A nanobody against a bacterial DUF4325 protein

An asparagine in a helical stretch of the target offers hydrogen bonds through both its side chain and its backbone, and the starting nanobody engages both. The target is a bacterial DUF4325 domain-containing protein. All structures and binding effects here are computed estimates that only experiments could confirm.

Target sequence: MNKKPEIIINIYDYAGSFAENKDVARTIREKYLFPALKEGKHVILDYSKVDSTTQSFTHALISSAIKNFKEDFFNIVSFKSCTETVRDIIGIVTEYMQKHI

Starting nanobody: EVQLVESGGGLVEAGGSLRLSCVASGLTFSSYSMAWFRQVPGQEREFVSHINRDGTFPYYADSVKGRFTISRDNAKNAMYLQMNELKPDDTAVYYCAALRALRPITDSPRSFDFWGQGTQVTVSS

The two are predicted to dock like this:
């Protein structure tokens, strides 16, 4: 078993309880998500204390990663502690990206 | 027809160990991420552990981290949960669950497409 290192990205620490700011999402993507994925790390996107989000935030955060990593994104990125609202939005964005890749 | 069948449950003293198995049929097992959930009567299903398609990314609920180990053997269409240092609070029905490929991996039971019938684990003090 060749377990890869993992990183935990705490969304609340950057975006607060309502994760909507696209510039914050871009910062998380560029400083933490993409570097981790390019290094072959497994990523946990931790949504603890995040009550809701928007499609625009979620798109800014993950859509380019899905485009670049394709099937591997869904094998090495996980979403922890999502509310139903957050999970539904992640689902919408990921389904849209799969239709347009 | 997809079937997930759990086995290995039973009665064990606190501090003991059990190994659960989940054998899958009717699907291309290596295309699914897999999880264990547990349920106490009157409560919602609780996330225990998840493992990605090739077994390289196991992760755990905080309550079981360090005590439980999830694994899978894609050649045998099987997933396992090694449970060590069992506590009375681990008493529950344990369920195996499967998530289709290209779906976001989550710790929510509502994200999973297929479920087993469950196996009872009872930890006595």
């Amino acid at each position: 078993m060749n377990k890869k290192p993992e990183i935990i990205i705490n969304i609340y620490d950057y975006a607060g309880s309502f994760a909507e700011n696209k510039d914050v999402a871009r910062t998380i993507r560029e400083k933490y998500l993409f570097p981790a994925l390019k290094e072959g790390k497994h990523v946990i996107l931790d949504y603890s204390k995040v009550d809701s989000t928007t499609q625009s935030f979620t798109h800014a955060l993950i859509s380019s990663a899905i485009k670049n990593f394709k099937e591997d994104f869904f094998n090495i990125v996980s979403f922890k502690s999502c509310t139903e609202t957050v999970r539904d939005i992640i689902g919408i964005v990921t389904e849209y990206m799969q239709k347009h890749i | 027809e997809v079937q997930l069948v759990e086995s290995g449950g039973g009665l064990v003293e606190a501090g003991g160990s059990l190994r659960l198995s989940c054998v899958a049929s009717g699907l291309t097992f290596s295309s699914y991420s897999m999880a264990w959930f547990r349920q106490v009567p009157g409560q919602e299903r609780e996330f225990v552990s998840h493992i990605n398609r090739d077994g390289t990314f196991p992760y755990y609920a905080d309550s079981v981290k360090g005590r439980f180990t999830i694994s899978r053997d894609n050649a045998k269409n099987a997933m396992y949960l090694q449970m060590n240092e069992l506590k009375p609070d681990d008493t529950a029905v344990y369920y195996c669950a499967a998530l289709r490929a290209l779906r976001p991996i989550t710790d929510s039971p509502r994200s999973f497409d297929f479920w087993g019938q469950g196996t009872q684990v009872t930890v006595s003090s």

Numbering is sequential along each chain, without antibody-specific conventions. The nanobody's CDR2 loop meets that asparagine, target N75, and the strand residues H42 and I44. Its CDR3 loop runs along target S78 to S81 and reaches helical R87, I90, T94 and Q98. Every edit is in the nanobody, and each mutant is compared with the parent, the best design so far.

Q: Can you tell me whether N52I+F57G improves or worsens binding to the target?

A: It is predicted to worsen it greatly, and no reliable complex emerges. In the parent's CDR2, N52 hydrogen-bonds to the side chain and backbone of target N75, while F57 rests against target H42, I44 and I76. Isoleucine lacks the amide and glycine lacks the ring, so either edit could be responsible.

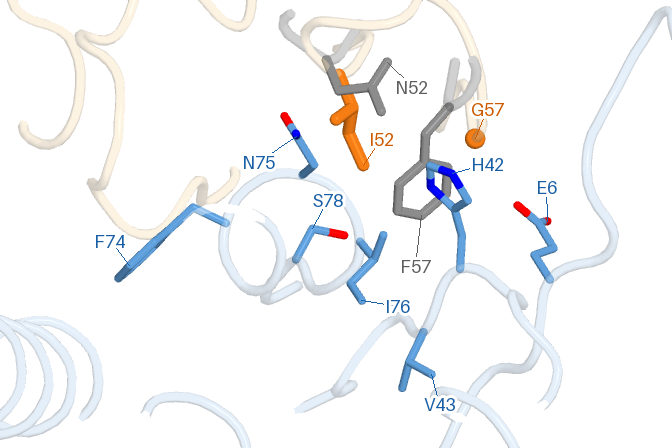
N52I+F57G near target H42, N75 and I76, with old side chains gray, new ones orange and target residues blue. Dashes in these pictures mark polar contacts in a single prediction; a bond that most other predictions lack is treated as absent in the text.

Q: Does R53Q+D107S leave binding unchanged?

A: No, predicted binding falls sharply, and the mutant cannot be placed with confidence. R53 in CDR2 lies against target N75 and bonds to it through its backbone. D107 in CDR3 touches target K80 and hydrogen-bonds to the backbone of S81. Serine may be too short to do that, and it gives up a negative charge beside a lysine.

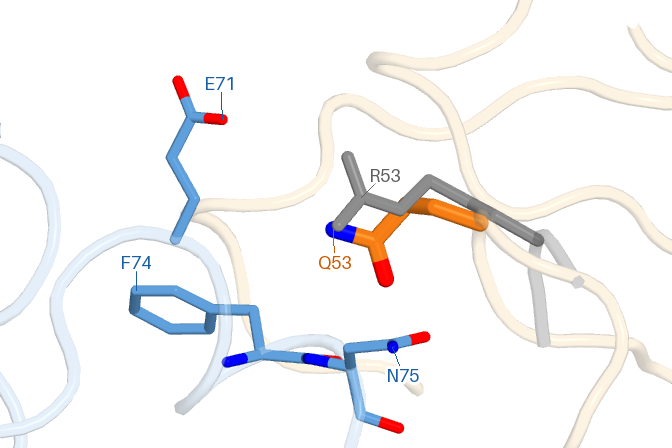
R53Q beside target E71, F74 and N75.

Q: Would G55Q+S108G be a gain or a loss for binding?

A: A predicted loss. Position 55 in CDR2 only grazes the target's N-terminus, before and after. In CDR3, glycine removes the hydroxyl of S108, and the hydrogen bond to target R87 disappears, which is the likelier cause. New contacts from binder T56 to target K4 and binder T106 to target R87 do not compensate.

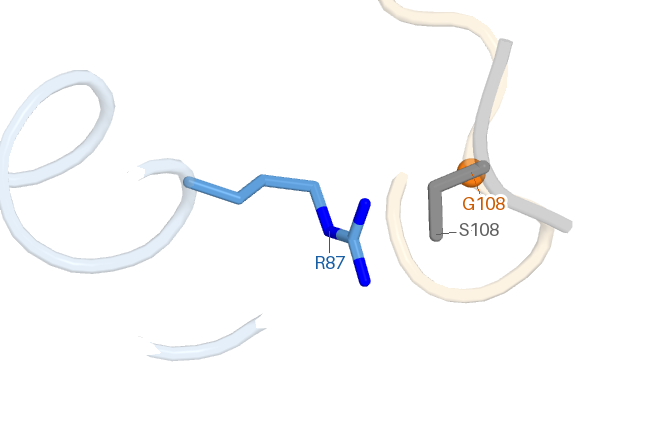
S108G beside target R87.

Q: Is F57V+R103L predicted to be an improvement on the parent?

A: No, a large step backward, with no dependable binding geometry. R103 in CDR3 only brushes target F74, so suspicion falls on position 57. Valine is hydrophobic, but probably too small to span target H42, I44 and I76 as the ring does.

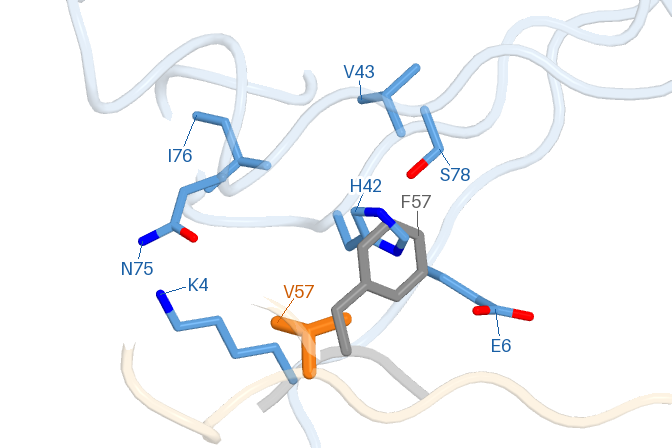
F57V near target H42, N75 and I76.

Q: How does D54F+F57L change affinity for the target?

A: It probably lowers it a great deal, as the model finds no convincing complex. Leucine is closer in size to F57 than valine is, but lacks a flat aromatic face. D54 in CDR2 hardly meets target N75, yet swapping it for a bulky ring could disturb the loop, so the blame cannot be assigned.

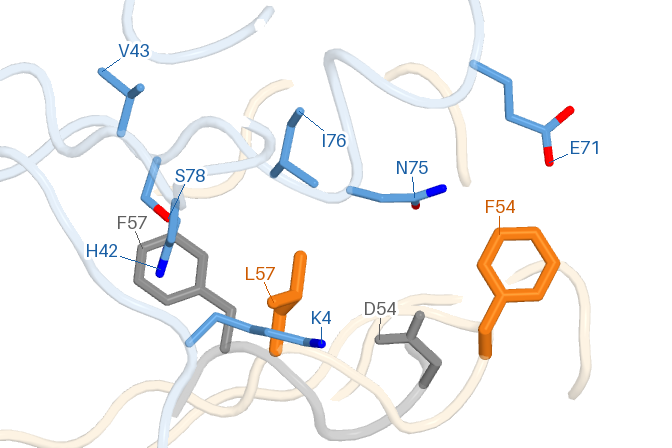
D54F+F57L near target H42, E71, N75 and I76.

Q: Can you tell me whether T56S+I105F improves or worsens binding?

A: It worsens predicted binding. In CDR2, position 56 loses its backbone hydrogen bond to target H42. In CDR3, F105 keeps the contact with target S78 and the backbone pairing with F79, but gives up the isoleucine's contacts with F74 and N75. Binder S108 also loses its bond to target R87. The ring may fit poorly beside the strand, though either edit could contribute.

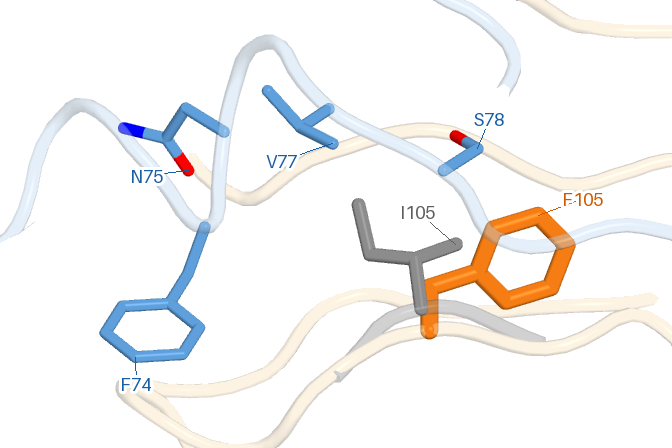
I105F among target F74, N75, V77 and S78.

Q: Does F57N+P58R leave binding unchanged?

A: No, computed binding drops steeply, leaving no trustworthy arrangement. Asparagine puts a small polar group where F57 covered a largely hydrophobic patch. P58, next along CDR2, lies against target K3, so arginine there would remove proline's rigidity and bring like charges together. Both edits are plausible causes.

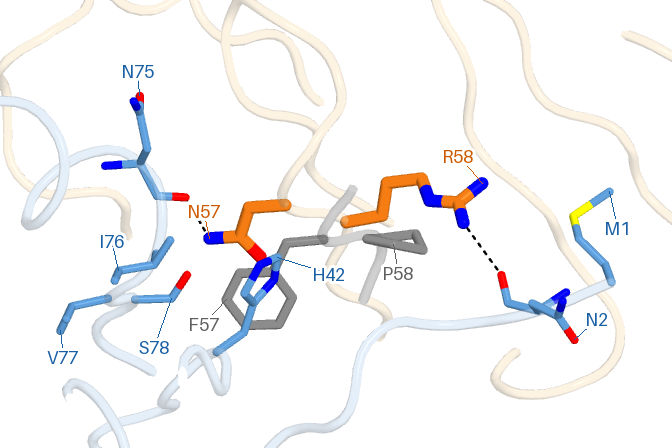
F57N+P58R near target M1, N2, H42 and I76.

Q: Would Y59F+I105L be a gain or a loss for binding?

A: A predicted gain, and this mutant becomes the parent. Without its hydroxyl, the CDR2 ring at 59 trades target S78 for I44 and K80, whose hydrocarbon portions plausibly suit it. L105 keeps target S78 and the backbone pairing with F79. It drops F74 and N75 just as F105 did, so those contacts appear dispensable. The two edits share the credit.

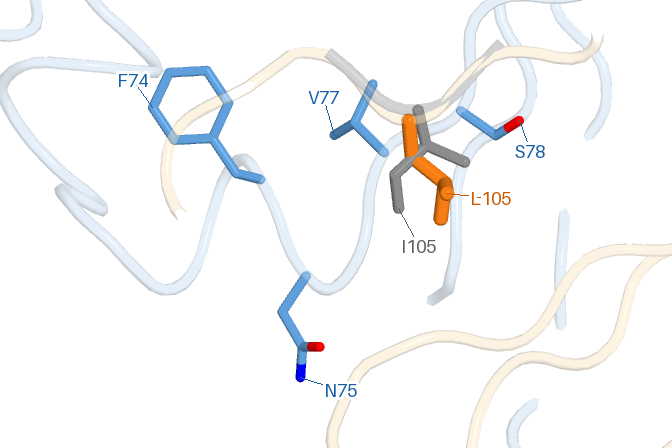
I105L among target F74, N75, V77 and S78.

Q: Would you let me know whether R53N+R103E is predicted to improve on the parent?

A: No, it is a step backward. In this parent, R53 forms a salt bridge with target E71 as well as engaging N75. The shorter, neutral asparagine merely skims N75. Position 103 stays peripheral, but its neighbor L102 loses close contact with target F74 and Q98, suggesting that both loops loosen.

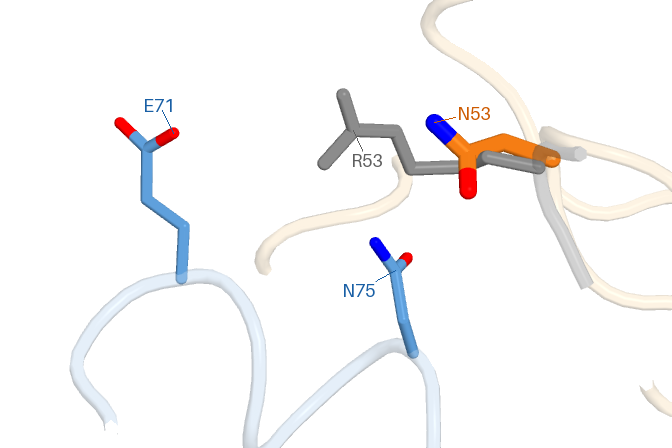
R53N beside target E71 and N75.

Q: How does R53N+R103F change affinity?

A: It probably lowers it severely, and no credible complex forms. N53 again lacks the reach and charge of arginine. Only position 103 differs from the previous mutant, so phenylalanine seems less well tolerated there than glutamate. The parent's faint contacts from R103 to target F74 and Q98 do not explain why.

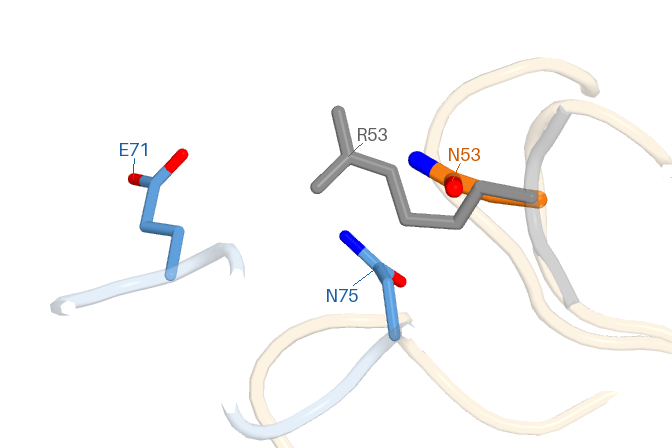
R53N with target E71 and N75.

Q: Can you tell me whether A101G+L102R improves or worsens binding?

A: It improves predicted binding, and both CDR3 edits are carried forward. R102 gives up the leucine's close contact with target F74, keeps the backbone bond to Q98 and adds a salt bridge with E71. A long, charged side chain seems to suit these polar neighbors. G101 only just reaches target F74, but may help by letting the loop adjust.

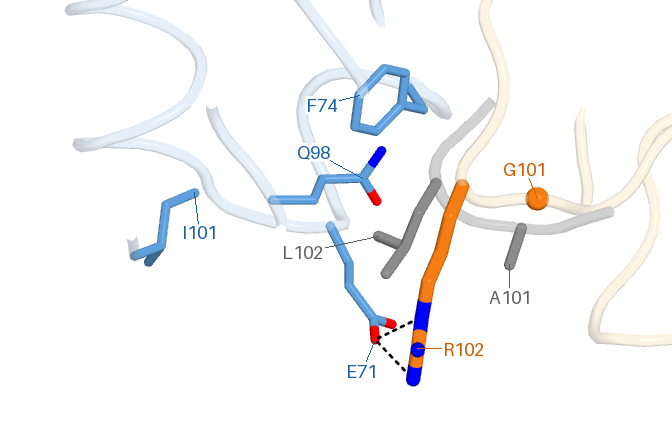
A101G+L102R near target E71, F74 and Q98.

Q: Does R102L+P104W leave binding unchanged?

A: No, predicted binding goes down a long way. In the parent, P104 of CDR3 nestles among target F74, F79, I90 and T94. In the mutant, L102 takes that hydrophobic spot, abandoning target E71 and Q98, while W104 moves toward C82 and R87. Binder F57 also loses target I76 and V77. Tryptophan is probably too large for the proline's place and shifts the binder.

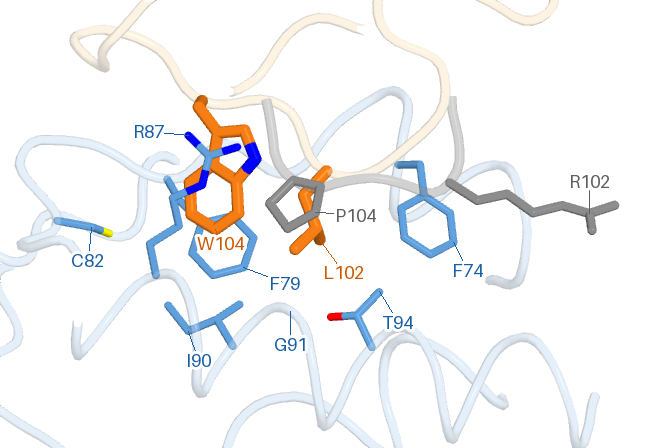
R102L+P104W near target F74, F79, R87, I90 and T94, with the old binder superimposed on the new pose.

Q: Would L105F+S108G be a gain or a loss for binding?

A: A large predicted loss. F105 retains the leucine's contacts with target S78 and F79, so these alone reveal no penalty. G108 again forfeits the hydrogen bond to target R87, and CDR2 loses contacts with target H42 and V77. Each substitution has appeared in another weaker mutant, though neither is tested alone.

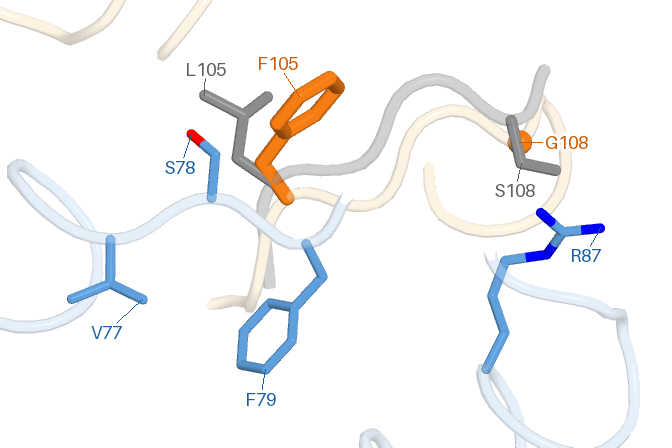
L105F+S108G near target S78, F79 and R87.

Q: Is F59I+L105Y predicted to be an improvement on the parent?

A: No, it is far behind. F59 lies against target I44 and K80, whereas isoleucine only grazes I44 and S78, suggesting that the ring's reach matters. Y105 preserves the contacts with target S78 and F79, so any cost of its bulk is not evident from them. A new salt bridge from binder D62 to target K80 does not rescue the mutant.

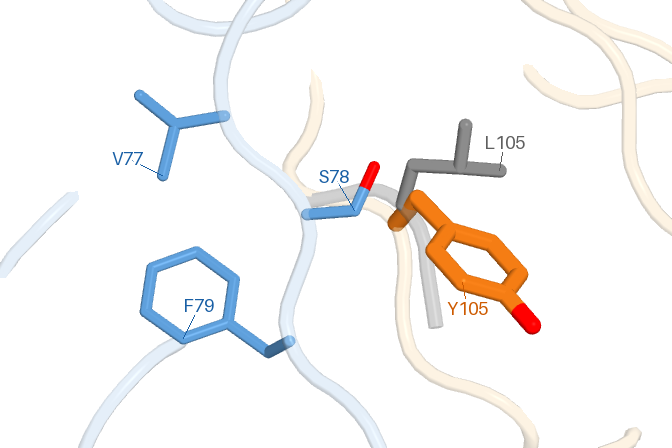
L105Y beside target V77, S78 and F79.

Q: How does N52E+D107Y change affinity?

A: It probably lowers it drastically, and the placement becomes unreliable. Glutamate is longer than N52 and cannot donate a side-chain hydrogen bond as the amide can at target N75. Tyrosine replaces the compact, charged D107 beside target K80 and S81. Either edit could break a polar anchor.

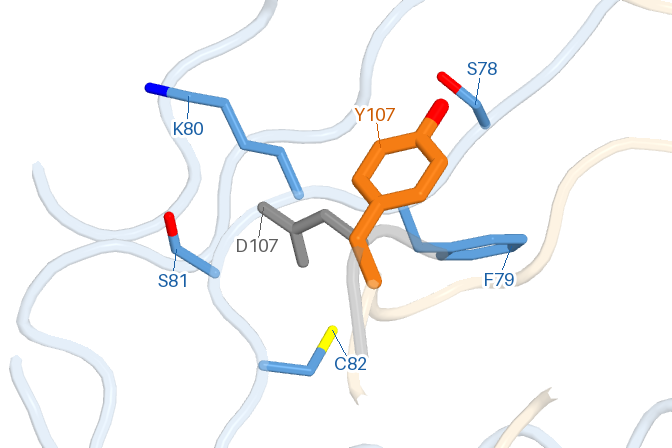
D107Y near target F79, K80 and S81, with the mutant superimposed on the earlier design's pose.

Q: Can you tell me whether R53P+L105Q improves or worsens binding?

A: It worsens predicted binding greatly, with no well-defined complex. Proline removes the charge that R53 offers target E71, and its lack of a backbone NH may disrupt bonding to N75. Glutamine makes position 105 polar where leucine rests against target S78. Their effects cannot be separated.

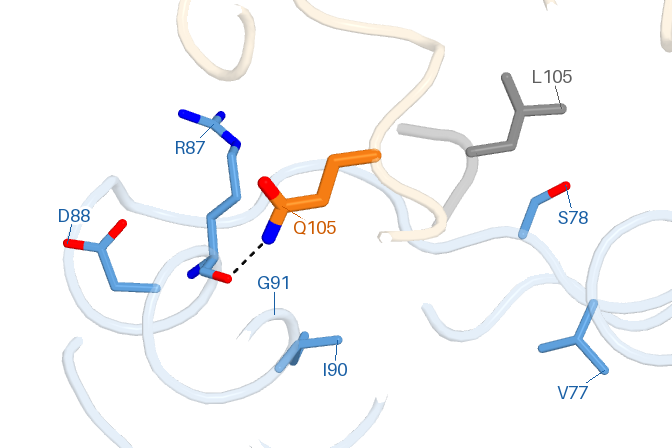
L105Q near target V77, S78, R87 and I90.

Q: Does S33A+R110Q leave binding unchanged?

A: No, predicted binding goes up, and this mutant becomes the parent. R110 in CDR3 forms a salt bridge with target E84 but also presses against the like-charged R87. Neutral glutamine barely reaches R87, so relief of repulsion may outweigh the lost bridge. Position 33 in CDR1 has no steady target contact either way, though it could act indirectly. The gain comes even as binder R53 loses its bridge to target E71.

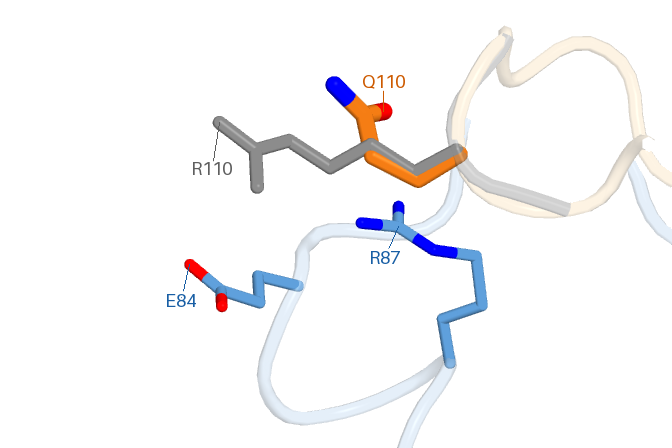
R110Q beside target E84 and R87.

Q: Would T56H+F57I be a gain or a loss for binding?

A: A predicted loss. H56 gains a backbone hydrogen bond to target N2, and binder R53 regains its bridge to target E71. However, I57 holds only target H42 and I76, where the ring also covers E6, I44 and V77. That smaller footprint is the likely cause, consistent with the other replacements of F57.

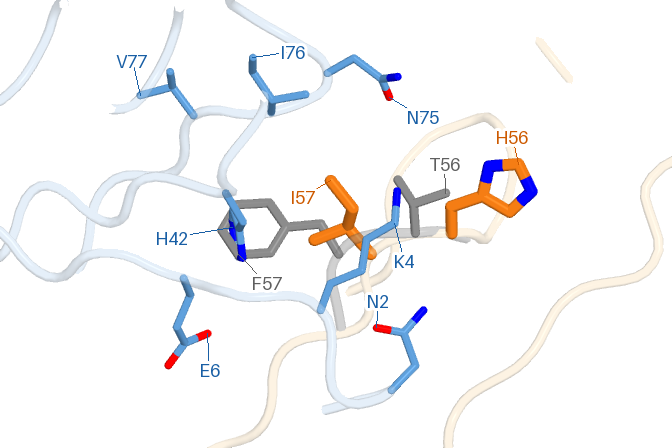
T56H+F57I near target N2, E6, H42, I76 and V77.

The best design overall carries S33A+Y59F+A101G+L102R+I105L+R110Q. It is predicted to bind far better than the start, and its interface is modelled with confidence.

Final nanobody: EVQLVESGGGLVEAGGSLRLSCVASGLTFSSYAMAWFRQVPGQEREFVSHINRDGTFPFYADSVKGRFTISRDNAKNAMYLQMNELKPDDTAVYYCAALRGRRPLTDSPQSFDFWGQGTQVTVSS

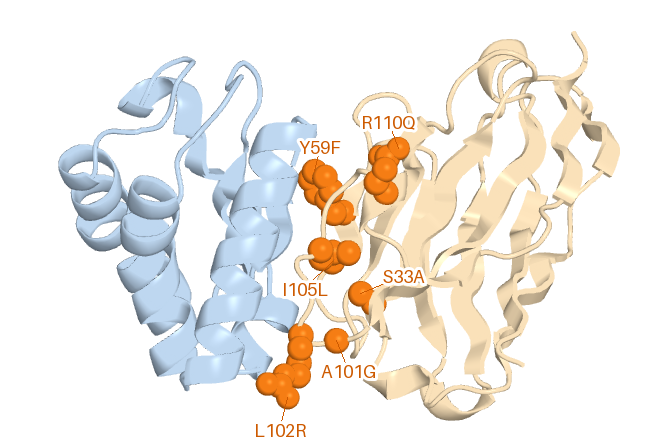
The final complex, with the target pale blue, the nanobody pale orange and side chains that differ from the start shown as orange spheres.

Because the edits come in pairs, preferences at single positions remain inferences. In CDR2, the predictions favor an asparagine at 52 and an arginine at 53 to engage target N75. They favor phenylalanine at 57, across the patch formed by target H42, I44, I76 and V77, and at 59, against target I44 and K80.

In CDR3, they favor a compact proline at 104 against target F79, I90 and T94, and leucine at 105, whose backbone pairs with target F79. Around these sit polar partners: D107 for target K80 and S81, S108 for target R87, and R102, which in the final model hydrogen-bonds to target Q98 and no longer bridges to E71.

The predictions argue against giving up the rings at 57 and 59, placing aromatic bulk at 104 or 105, replacing the polar anchors at 52, 53, 107 and 108, or holding a positive charge close to target R87.